User: How can a small protein grip the active site of thioredoxin, a shallow surface of nonpolar side chains and exposed backbone with charges at its rim? The target comes from Actinomycetota, and the design is a minibinder.

Target: MDVKTEDFQRAVIERSHELPVVVDFWAAWCAPCRMLGPALEGEAAKREGLLELVKLDVDAEPEIAARYGIQSIPTVVAFRDGEPLTGFIGARPPRAVGEFFDEHVVEQARGVGPAAAVDSDATVMEVSL

Starting binder: QEIFRFRADPEATRRRAERERPFDREVIESVLALVDRLGDDEEAVVIVDGPMPTFKRGPRAAQ

Structure prediction before any mutation:
């Protein structure tokens, strides 16, 4: 699902109180982003009901990208309870995406995501300068 | 890990990226697209730490 700035509050922030919402920050010109998208979609489909995947085009929605300090693409950020929970930068093959979803998204959401994961995501987004 | 930095001159960027291995054609076009979107005080940063690069835009090194 492609998310616009006007939908982000509802589709990501509010929704993330029910289950983790994974945001794929991408751009159409970005070849590795186009590789990562299908891997994310395929692995998310295997975990239907445990997380949701949405896509945000950083060229179309620069305000959201700026709000979360997205300066590198592809970047993936998982949200829980209205806040970034965890994430990664760079394209990954489907197996690595699945491991990330299981170990860092699904498992962390059940255990009430530790502050370390949030700090890691914030650090990644800011240090990418 | 290798890091490549490009500035906002598309023709110079294309020539340099074509000389630099191991960028394939789709990556070169991604680099050019990023460079085309840069502001005057920005540079494109291409980070190679695997089979596909990561793209970043950031301020020019003023140091």
């Amino acid at each position: 699902m492609d998310v616009k700035t006007e939908d982000f509050q509802r589709a990501v922030i509010e929704r993330s109180h029910e289950l983790p919402v994974v945001v794929d920050f991408w751009a159409a010109w970005c070849a590795p982003c186009r590789m990562l998208g299908p891997a994310l979609e395929g692995e998310a489909a295997k975990r239907e009901g445990l997380l949701e995947l949405v896509k945000l085009d950083v060229d179309a929605e620069p305000e959201i990208a700026a709000r979360y300090g997205i300066q590198s693409i592809p970047t993936v950020v998982a949200f829980r309870d209205g806040e970034p929970l965890t994430g990664f930068i760079g394209a990954r093959p489907p197996r690595a995406v699945g491991e990330f979803f299981d170990e860092h998204v699904v498992e962390q959401a059940r255990g009430v995501g530790p502050a370390a994961a949030v700090d890691s995501d914030a650090t990644v987004m800011e240090v990418s300068l | 890990q290798e890091i490549f930095r490009f500035r906002a001159d598309p023709e110079a960027t294309r020539r340099r990226a074509e000389r630099e291995r191991p960028f394939d054609r789709e990556v070169i076009e991604s680099v050019l697209a990023l460079v085309d979107r840069l502001g005057d005080d920005e540079e494109a940063v291409v980070i190679v730490d695997g089979p596909m690069p990561t793209f970043k835009r950031g301020p020019r090194a003023a140091q």

Model: With no deep pocket to fill, a binder has to match that surface closely and replace the hydrogen bonds of any water it displaces. Every structure and binding effect here is computed rather than measured. The starting binder, our current lead, has no reliably predicted placement on the target.

User: Do the binder edits leucine 34 to isoleucine, arginine 37 to valine and methionine 52 to lysine compromise recognition?

Model: Yes, predicted recognition suffers. Positions 34 and 37 lie in the second helix and 52 in a loop, but neither design docks convincingly, so contacts offer no explanation.

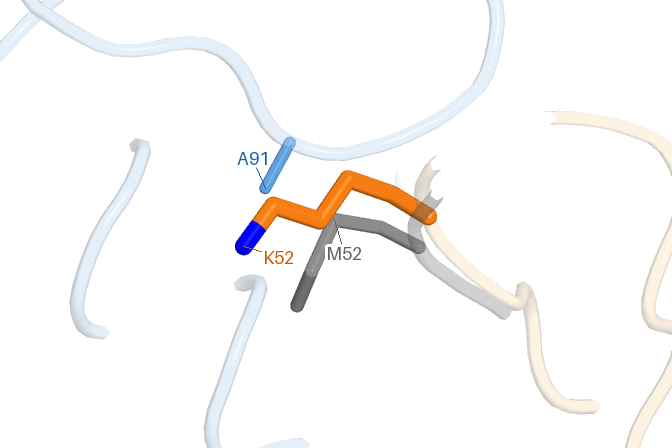
Methionine 52 to lysine near target Ala91, with the old binder overlaid on the new pose, the old side chain gray, the new one orange and target residues blue. Each close-up shows one of several predicted models, with close polar atoms joined by dashes; the discussion ignores those that don't recur across predictions.

User: Weaker or stronger: the binder with phenylalanine 55 to tyrosine?

Model: Weaker, by prediction. This adds a hydroxyl to a ring on the third strand, and the placement remains uncertain.

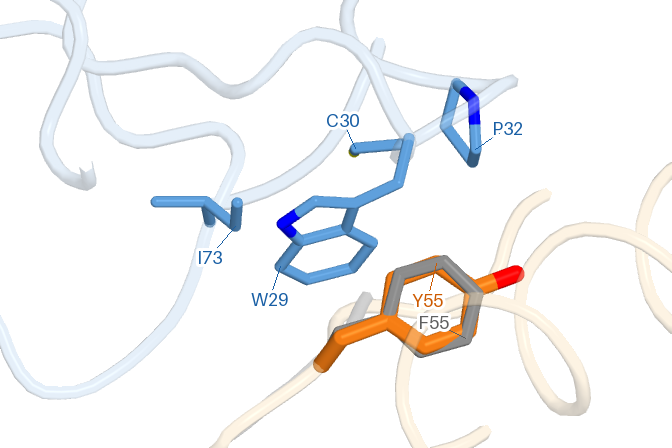
Phenylalanine 55 to tyrosine, with target Trp29, Cys30, Pro32 and Ile73.

User: Sort serine 30 to aspartate into one of three bins: stronger binder, weaker binder, or no change.

Model: Weaker binder, as modelled. The second helix gains a negative charge, with no dependable pose to interpret.

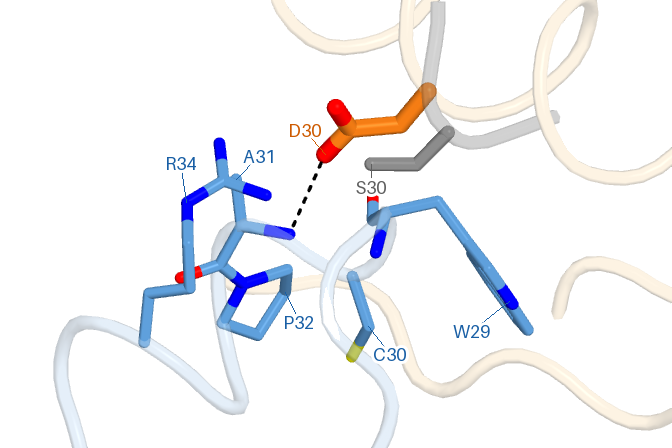
Serine 30 to aspartate, with target Trp29, Cys30, Ala31, Pro32 and Arg34.

User: Would swapping the current lead for the mutant with serine 30 to arginine, arginine 37 to alanine and proline 53 to arginine improve our hit?

Model: No, a predicted setback. The helix's positive charge moves and a loop loses a rigid proline, but no trustworthy interface emerges.

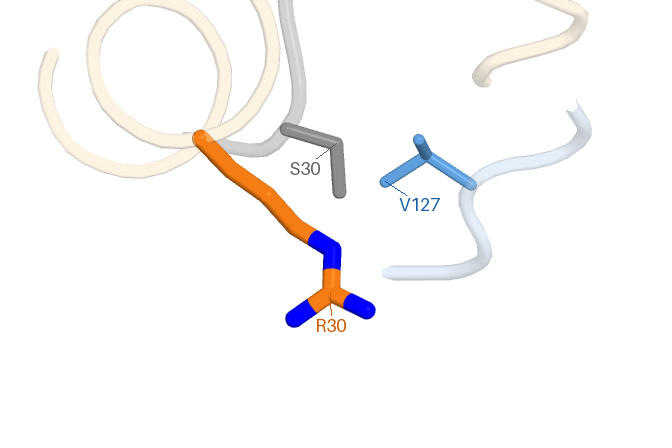
Serine 30 to arginine near target Val127, with the old binder overlaid on the new pose.

User: Is this binder improved by isoleucine 47 to serine and lysine 56 to tryptophan?

Model: It appears not; predicted binding hardly changes. These edits to the second and third strands leave the docking unresolved, and the current lead stays.

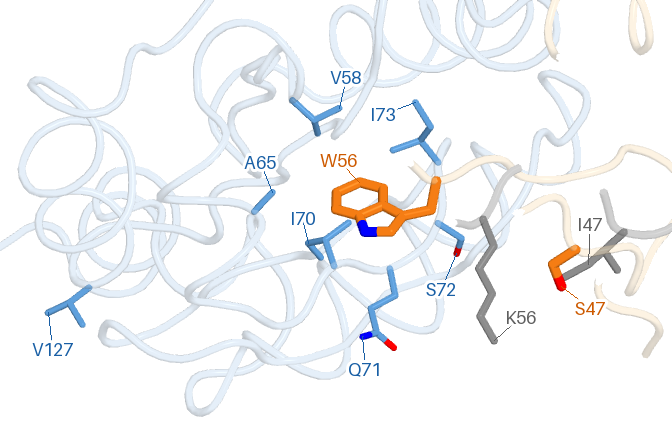
Lysine 56 to tryptophan and isoleucine 47 to serine, with target residues including Gln71, Ser72 and Ile73.

User: Do leucine 34 to phenylalanine and lysine 56 to arginine compromise recognition?

Model: No, predicted recognition improves, and this mutant becomes the current lead. A credible pose appears, with binder Phe34 against target Trp29 and binder Arg56 against target Ser72. An aromatic ring plausibly suits the broad tryptophan surface, though neither edit can be credited alone.

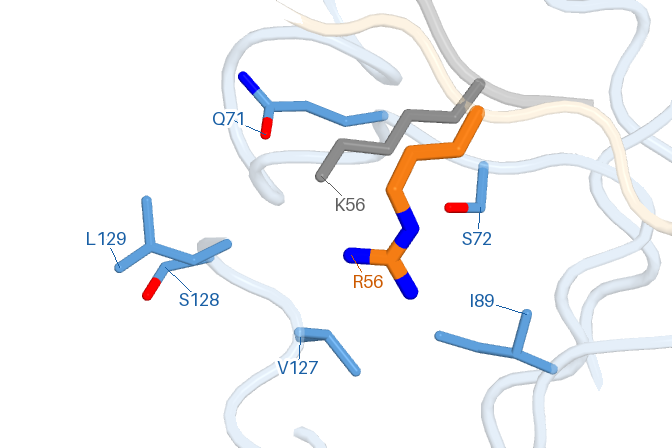
Lysine 56 to arginine, with target residues including Gln71, Ser72 and Ile89.

User: Weaker or stronger with glutamate 26 to serine, serine 30 to asparagine and phenylalanine 55 to valine?

Model: Much weaker, the prediction says, with no reliable pose. In the current lead, binder Glu26 forms a salt bridge with target Arg34, and binder Ser30 hydrogen-bonds to the backbone of target Trp29 and Ala31. Binder Phe55 covers target Trp29, Cys30 and Pro32 while pairing backbones with Ile73. Losing the charge or the ring could each be costly.

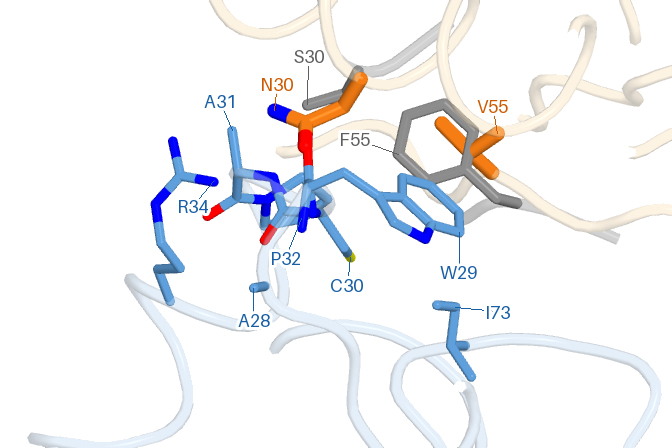
Phenylalanine 55 to valine and serine 30 to asparagine, overlaid on the earlier pose, with target residues including Trp29, Ala31 and Pro32.

User: Which bin takes serine 30 to aspartate, methionine 52 to glycine and phenylalanine 55 to tyrosine: stronger, weaker or no change?

Model: Stronger binder, by prediction, and all three carry forward. Binder Asp30 keeps the hydrogen bond to target Ala31, loses the one to Trp29, and rests against Trp29 and Cys30. Binder Tyr55 preserves the phenylalanine's contacts. Binder Met52 lay against target Ala31, Pro32 and Met35, whereas glycine only grazes Pro32 and Ala91. Meanwhile, binder Pro51 now reaches target Ala91 and Arg92, perhaps because the loop can resettle.

The aspartate and tyrosine each fared worse alone in the starting binder, so their effects may depend on the surrounding sequence, or the glycine may drive the gain.

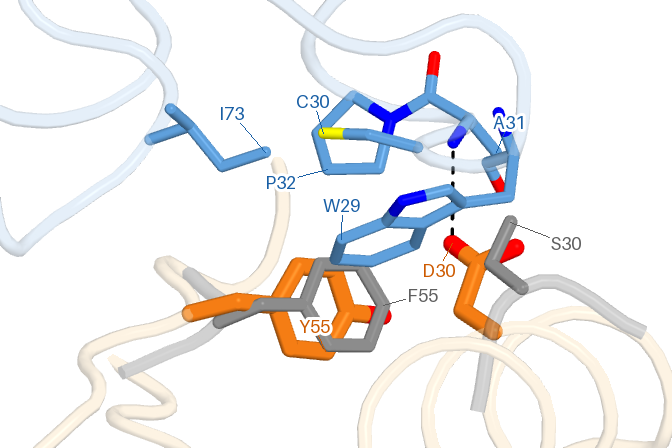
Phenylalanine 55 to tyrosine and serine 30 to aspartate, with target Trp29, Cys30, Ala31, Pro32 and Ile73.

User: Would swapping the current lead for the arginine 37 to glutamate mutant improve our hit?

Model: No, a large predicted setback. Binder Arg37 lies against target Trp29 and forms a salt bridge with target Asp59. Glutamate would put like charges together, which probably explains why the docking becomes uncertain.

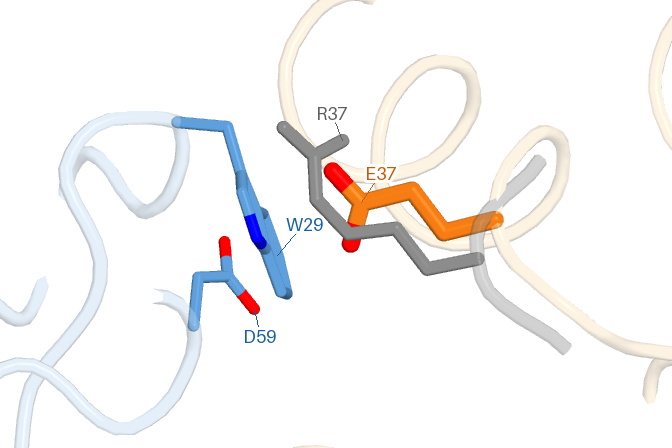
Arginine 37 to glutamate, overlaid on the earlier pose, with target Trp29 and Asp59.

User: Is this binder improved by valine 31 to threonine?

Model: It appears so, by a wide predicted margin, making this the current lead. Neither residue at this second-helix position touches the target consistently, so contacts don't explain the gain. A polar group of similar size might affect how the binder's own helix sits.

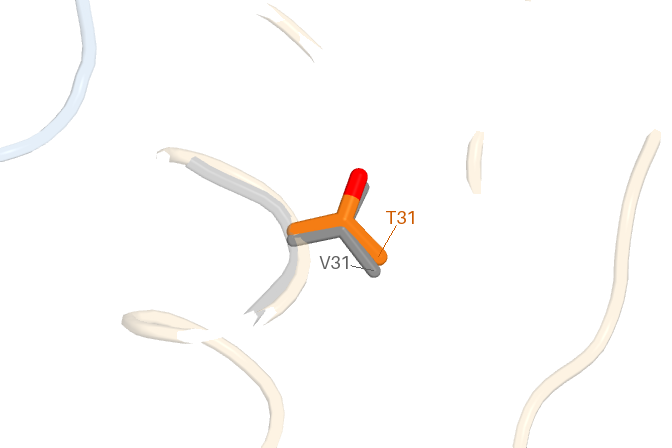
Valine 31 to threonine, with no target residue close enough to draw.

User: Do glutamate 26 to histidine, tyrosine 55 to phenylalanine and arginine 56 to glutamine compromise recognition?

Model: Yes, predicted recognition falls sharply, and the pose is no longer dependable. In the current lead, binder Glu26 touches target Ala31, binder Tyr55 covers the patch around target Pro32, and binder Arg56 meets target Ser72. Two charges and a hydroxyl go together, so the cause is unclear.

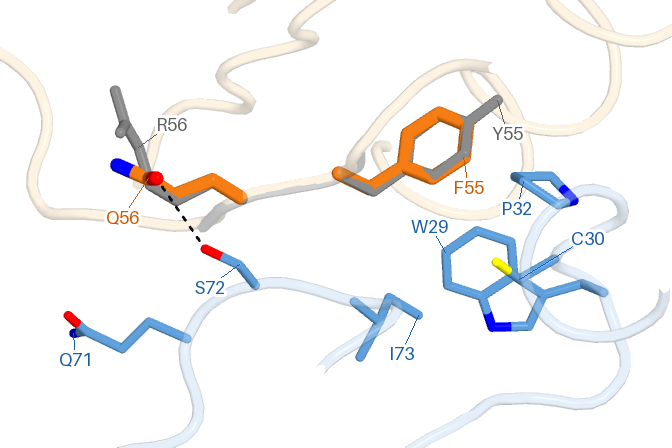
Tyrosine 55 to phenylalanine and arginine 56 to glutamine, with target residues including Trp29, Pro32 and Ser72.

User: Weaker or stronger with phenylalanine 34 to leucine and arginine 37 to lysine?

Model: Much weaker, as computed. Binder Leu34 still touches target Trp29, and binder Lys37 keeps the salt bridge to target Asp59 but loses the arginine's contact with Trp29. The pose shifts, separating binder Pro51 from target Ala91 and the side of binder Arg57 from target Gln71. Charge alone seems insufficient: the flat ring and flat guanidinium group may fit the tryptophan better.

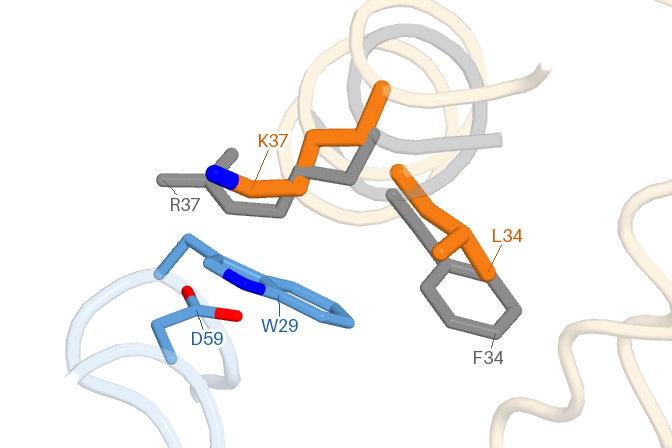
Arginine 37 to lysine and phenylalanine 34 to leucine, with target Trp29 and Asp59.

User: Sort proline 51 to glycine, glycine 52 to alanine and arginine 57 to glutamine: stronger, weaker or no change?

Model: A far weaker predicted binder, without a convincing placement. Binder Pro51 had rested on target Ala91 and Arg92, with Gly52 beside it, while binder Arg57 lay along target Gln71 and hydrogen-bonded to it backbone to backbone. Altered loop geometry or poorer packing at the strand could be responsible.

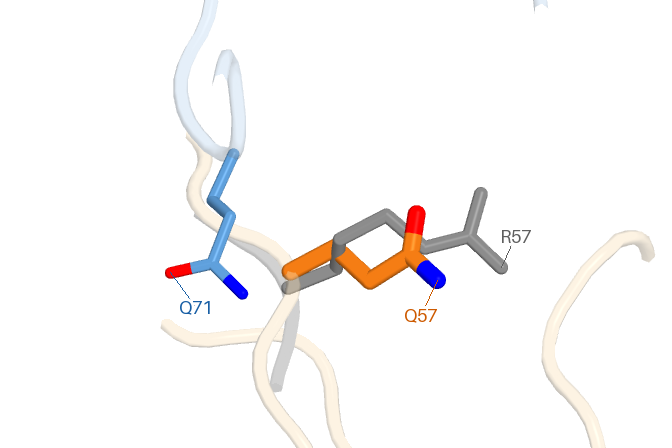
Arginine 57 to glutamine, overlaid on the earlier pose, with target Gln71.

User: Would swapping in just tyrosine 55 to phenylalanine and arginine 56 to glutamine improve our hit?

Model: No, a major predicted setback, which the contacts don't explain. Binder Phe55 keeps the tyrosine's contacts, and binder Gln56 even adds a hydrogen bond to target Ser72. The pose survives here but not when glutamate 26 to histidine is included, suggesting that binder Glu26 helps with placement.

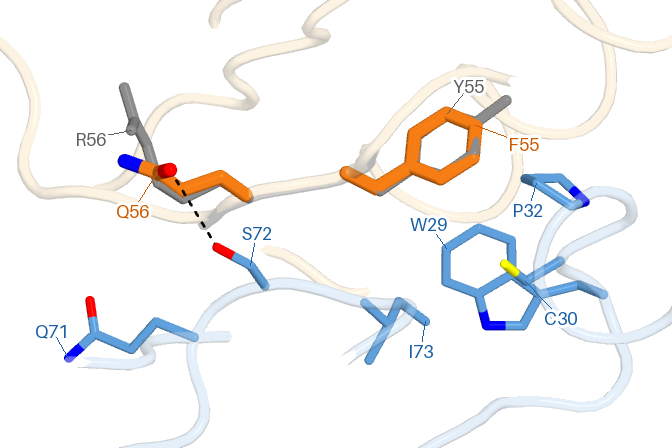
Tyrosine 55 to phenylalanine and arginine 56 to glutamine, with target residues including Pro32, Ser72 and Ile73.

User: Is this binder improved by tyrosine 55 to methionine and arginine 57 to phenylalanine?

Model: It appears not; predicted binding worsens greatly, and the pose is in doubt. Both binder positions had paired backbones with the target, at Ile73 and Gln71 respectively. Different side chains may hold that strand less well in place.

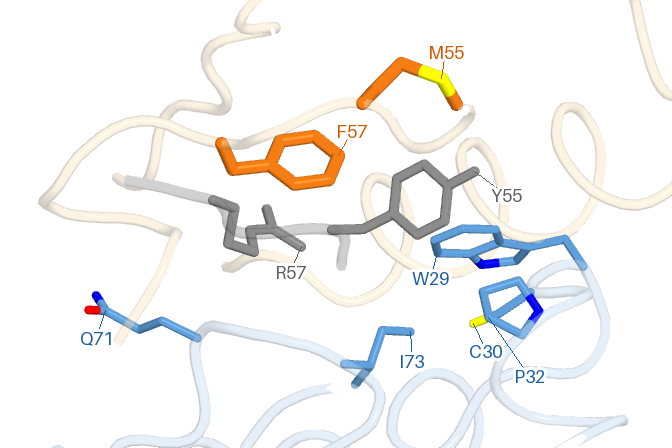
Tyrosine 55 to methionine and arginine 57 to phenylalanine, overlaid on the earlier pose, with target residues including Pro32, Gln71 and Ile73.

User: Do aspartate 30 to glutamate and proline 53 to tyrosine compromise recognition?

Model: Yes, severely in the prediction, leaving no clear docking. Binder Asp30 had accepted a backbone hydrogen bond from target Ala31, and binder Pro53 had nestled against target Pro32. Both replacements are larger and may not fit such close quarters.

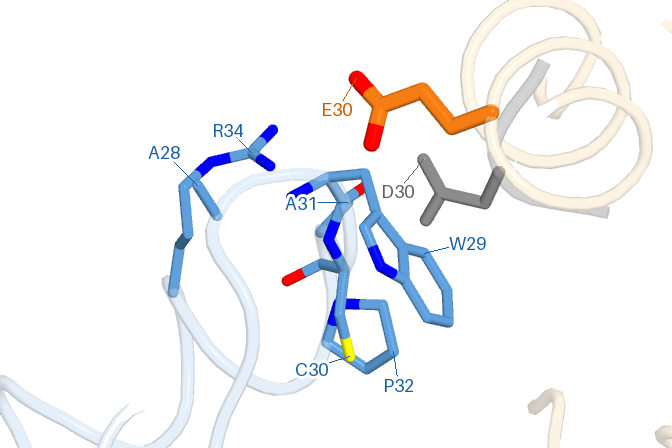
Aspartate 30 to glutamate, overlaid on the earlier pose, with target residues including Trp29, Cys30 and Ala31.

User: Weaker or stronger with tyrosine 55 to methionine alone?

Model: Far weaker, as modelled. This edit is enough to unsettle the pose. Methionine is hydrophobic, but its flexible chain probably cannot replace a ring spanning target Trp29, Cys30 and Pro32.

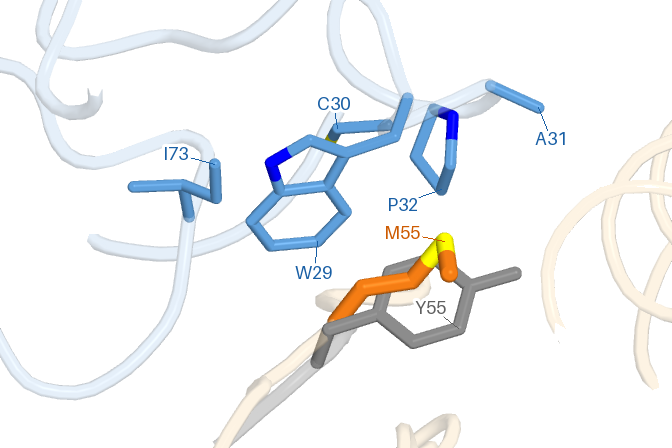
Tyrosine 55 to methionine, with target Trp29, Cys30, Ala31, Pro32 and Ile73.

User: Which bin takes arginine 37 to tyrosine, tyrosine 55 to glutamate and arginine 57 to leucine?

Model: Weaker binder, by a large predicted margin and with uncertain placement. The binder gives up its charged partner for target Asp59, changes the side chain along target Gln71, and offers a carboxylate to the nonpolar patch at target Pro32. Any of these could hurt.

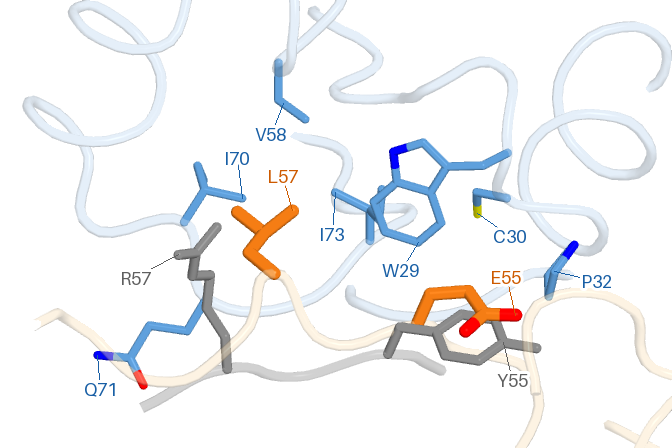
Tyrosine 55 to glutamate and arginine 57 to leucine, with target residues including Trp29, Pro32, Gln71 and Ile73.

User: Would swapping in phenylalanine 34 to isoleucine and arginine 37 to alanine improve our hit?

Model: No, a steep predicted setback, with no secure pose. Both original side chains lay against target Trp29. The smaller replacements would likely cover it less well, and alanine cannot form the salt bridge to target Asp59.

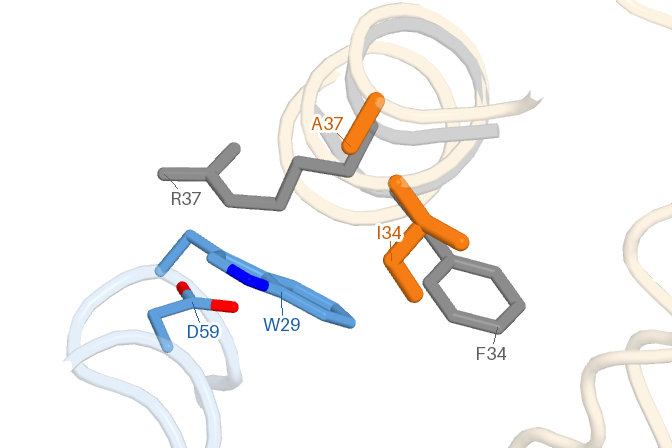
Phenylalanine 34 to isoleucine and arginine 37 to alanine, overlaid on the earlier pose, with target Trp29 and Asp59.

User: Which design comes out best, and what does this target want?

Model: The best is the current lead, with a confidently modelled interface and far better predicted binding than the start. It carries the new binder residues Asp30, Thr31, Phe34, Gly52, Tyr55 and Arg56.

Final binder: QEIFRFRADPEATRRRAERERPFDREVIEDTLAFVDRLGDDEEAVVIVDGPGPTYRRGPRAAQ

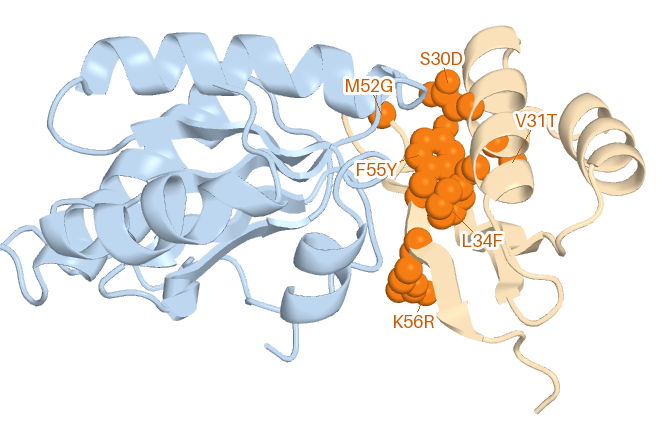
The whole final complex, with the target pale blue, the binder pale orange and side chains that differ from the start as orange spheres.

The predictions favor surrounding target Trp29 from the binder's helix, with a small Ala33, an aromatic Phe34 and an Arg37 that also pairs with target Asp59. A short hydrogen-bond acceptor at binder position 30 suits the backbone of target Ala31, with binder Glu26 alongside.

On the binder's strand, they favor a ring at 55, here tyrosine, over target Trp29, Cys30 and Pro32, followed by arginines at 56 and 57 against target Ser72 and Gln71. Backbone hydrogen bonds to target Ile73 and Gln71 hold that strand. In the binder's loop, compact Pro51, Gly52 and Pro53 fit beside target Ala91, Arg92 and Pro32. Threonine is preferred to valine at binder position 31 despite making no steady contact.

The clearest things to avoid are a negative charge at binder position 37 and trading the ring at 55 for a flexible chain. The predictions also disfavor smaller side chains around target Trp29 and bulkier ones at binder positions 30 and 53, though that evidence comes from combined edits.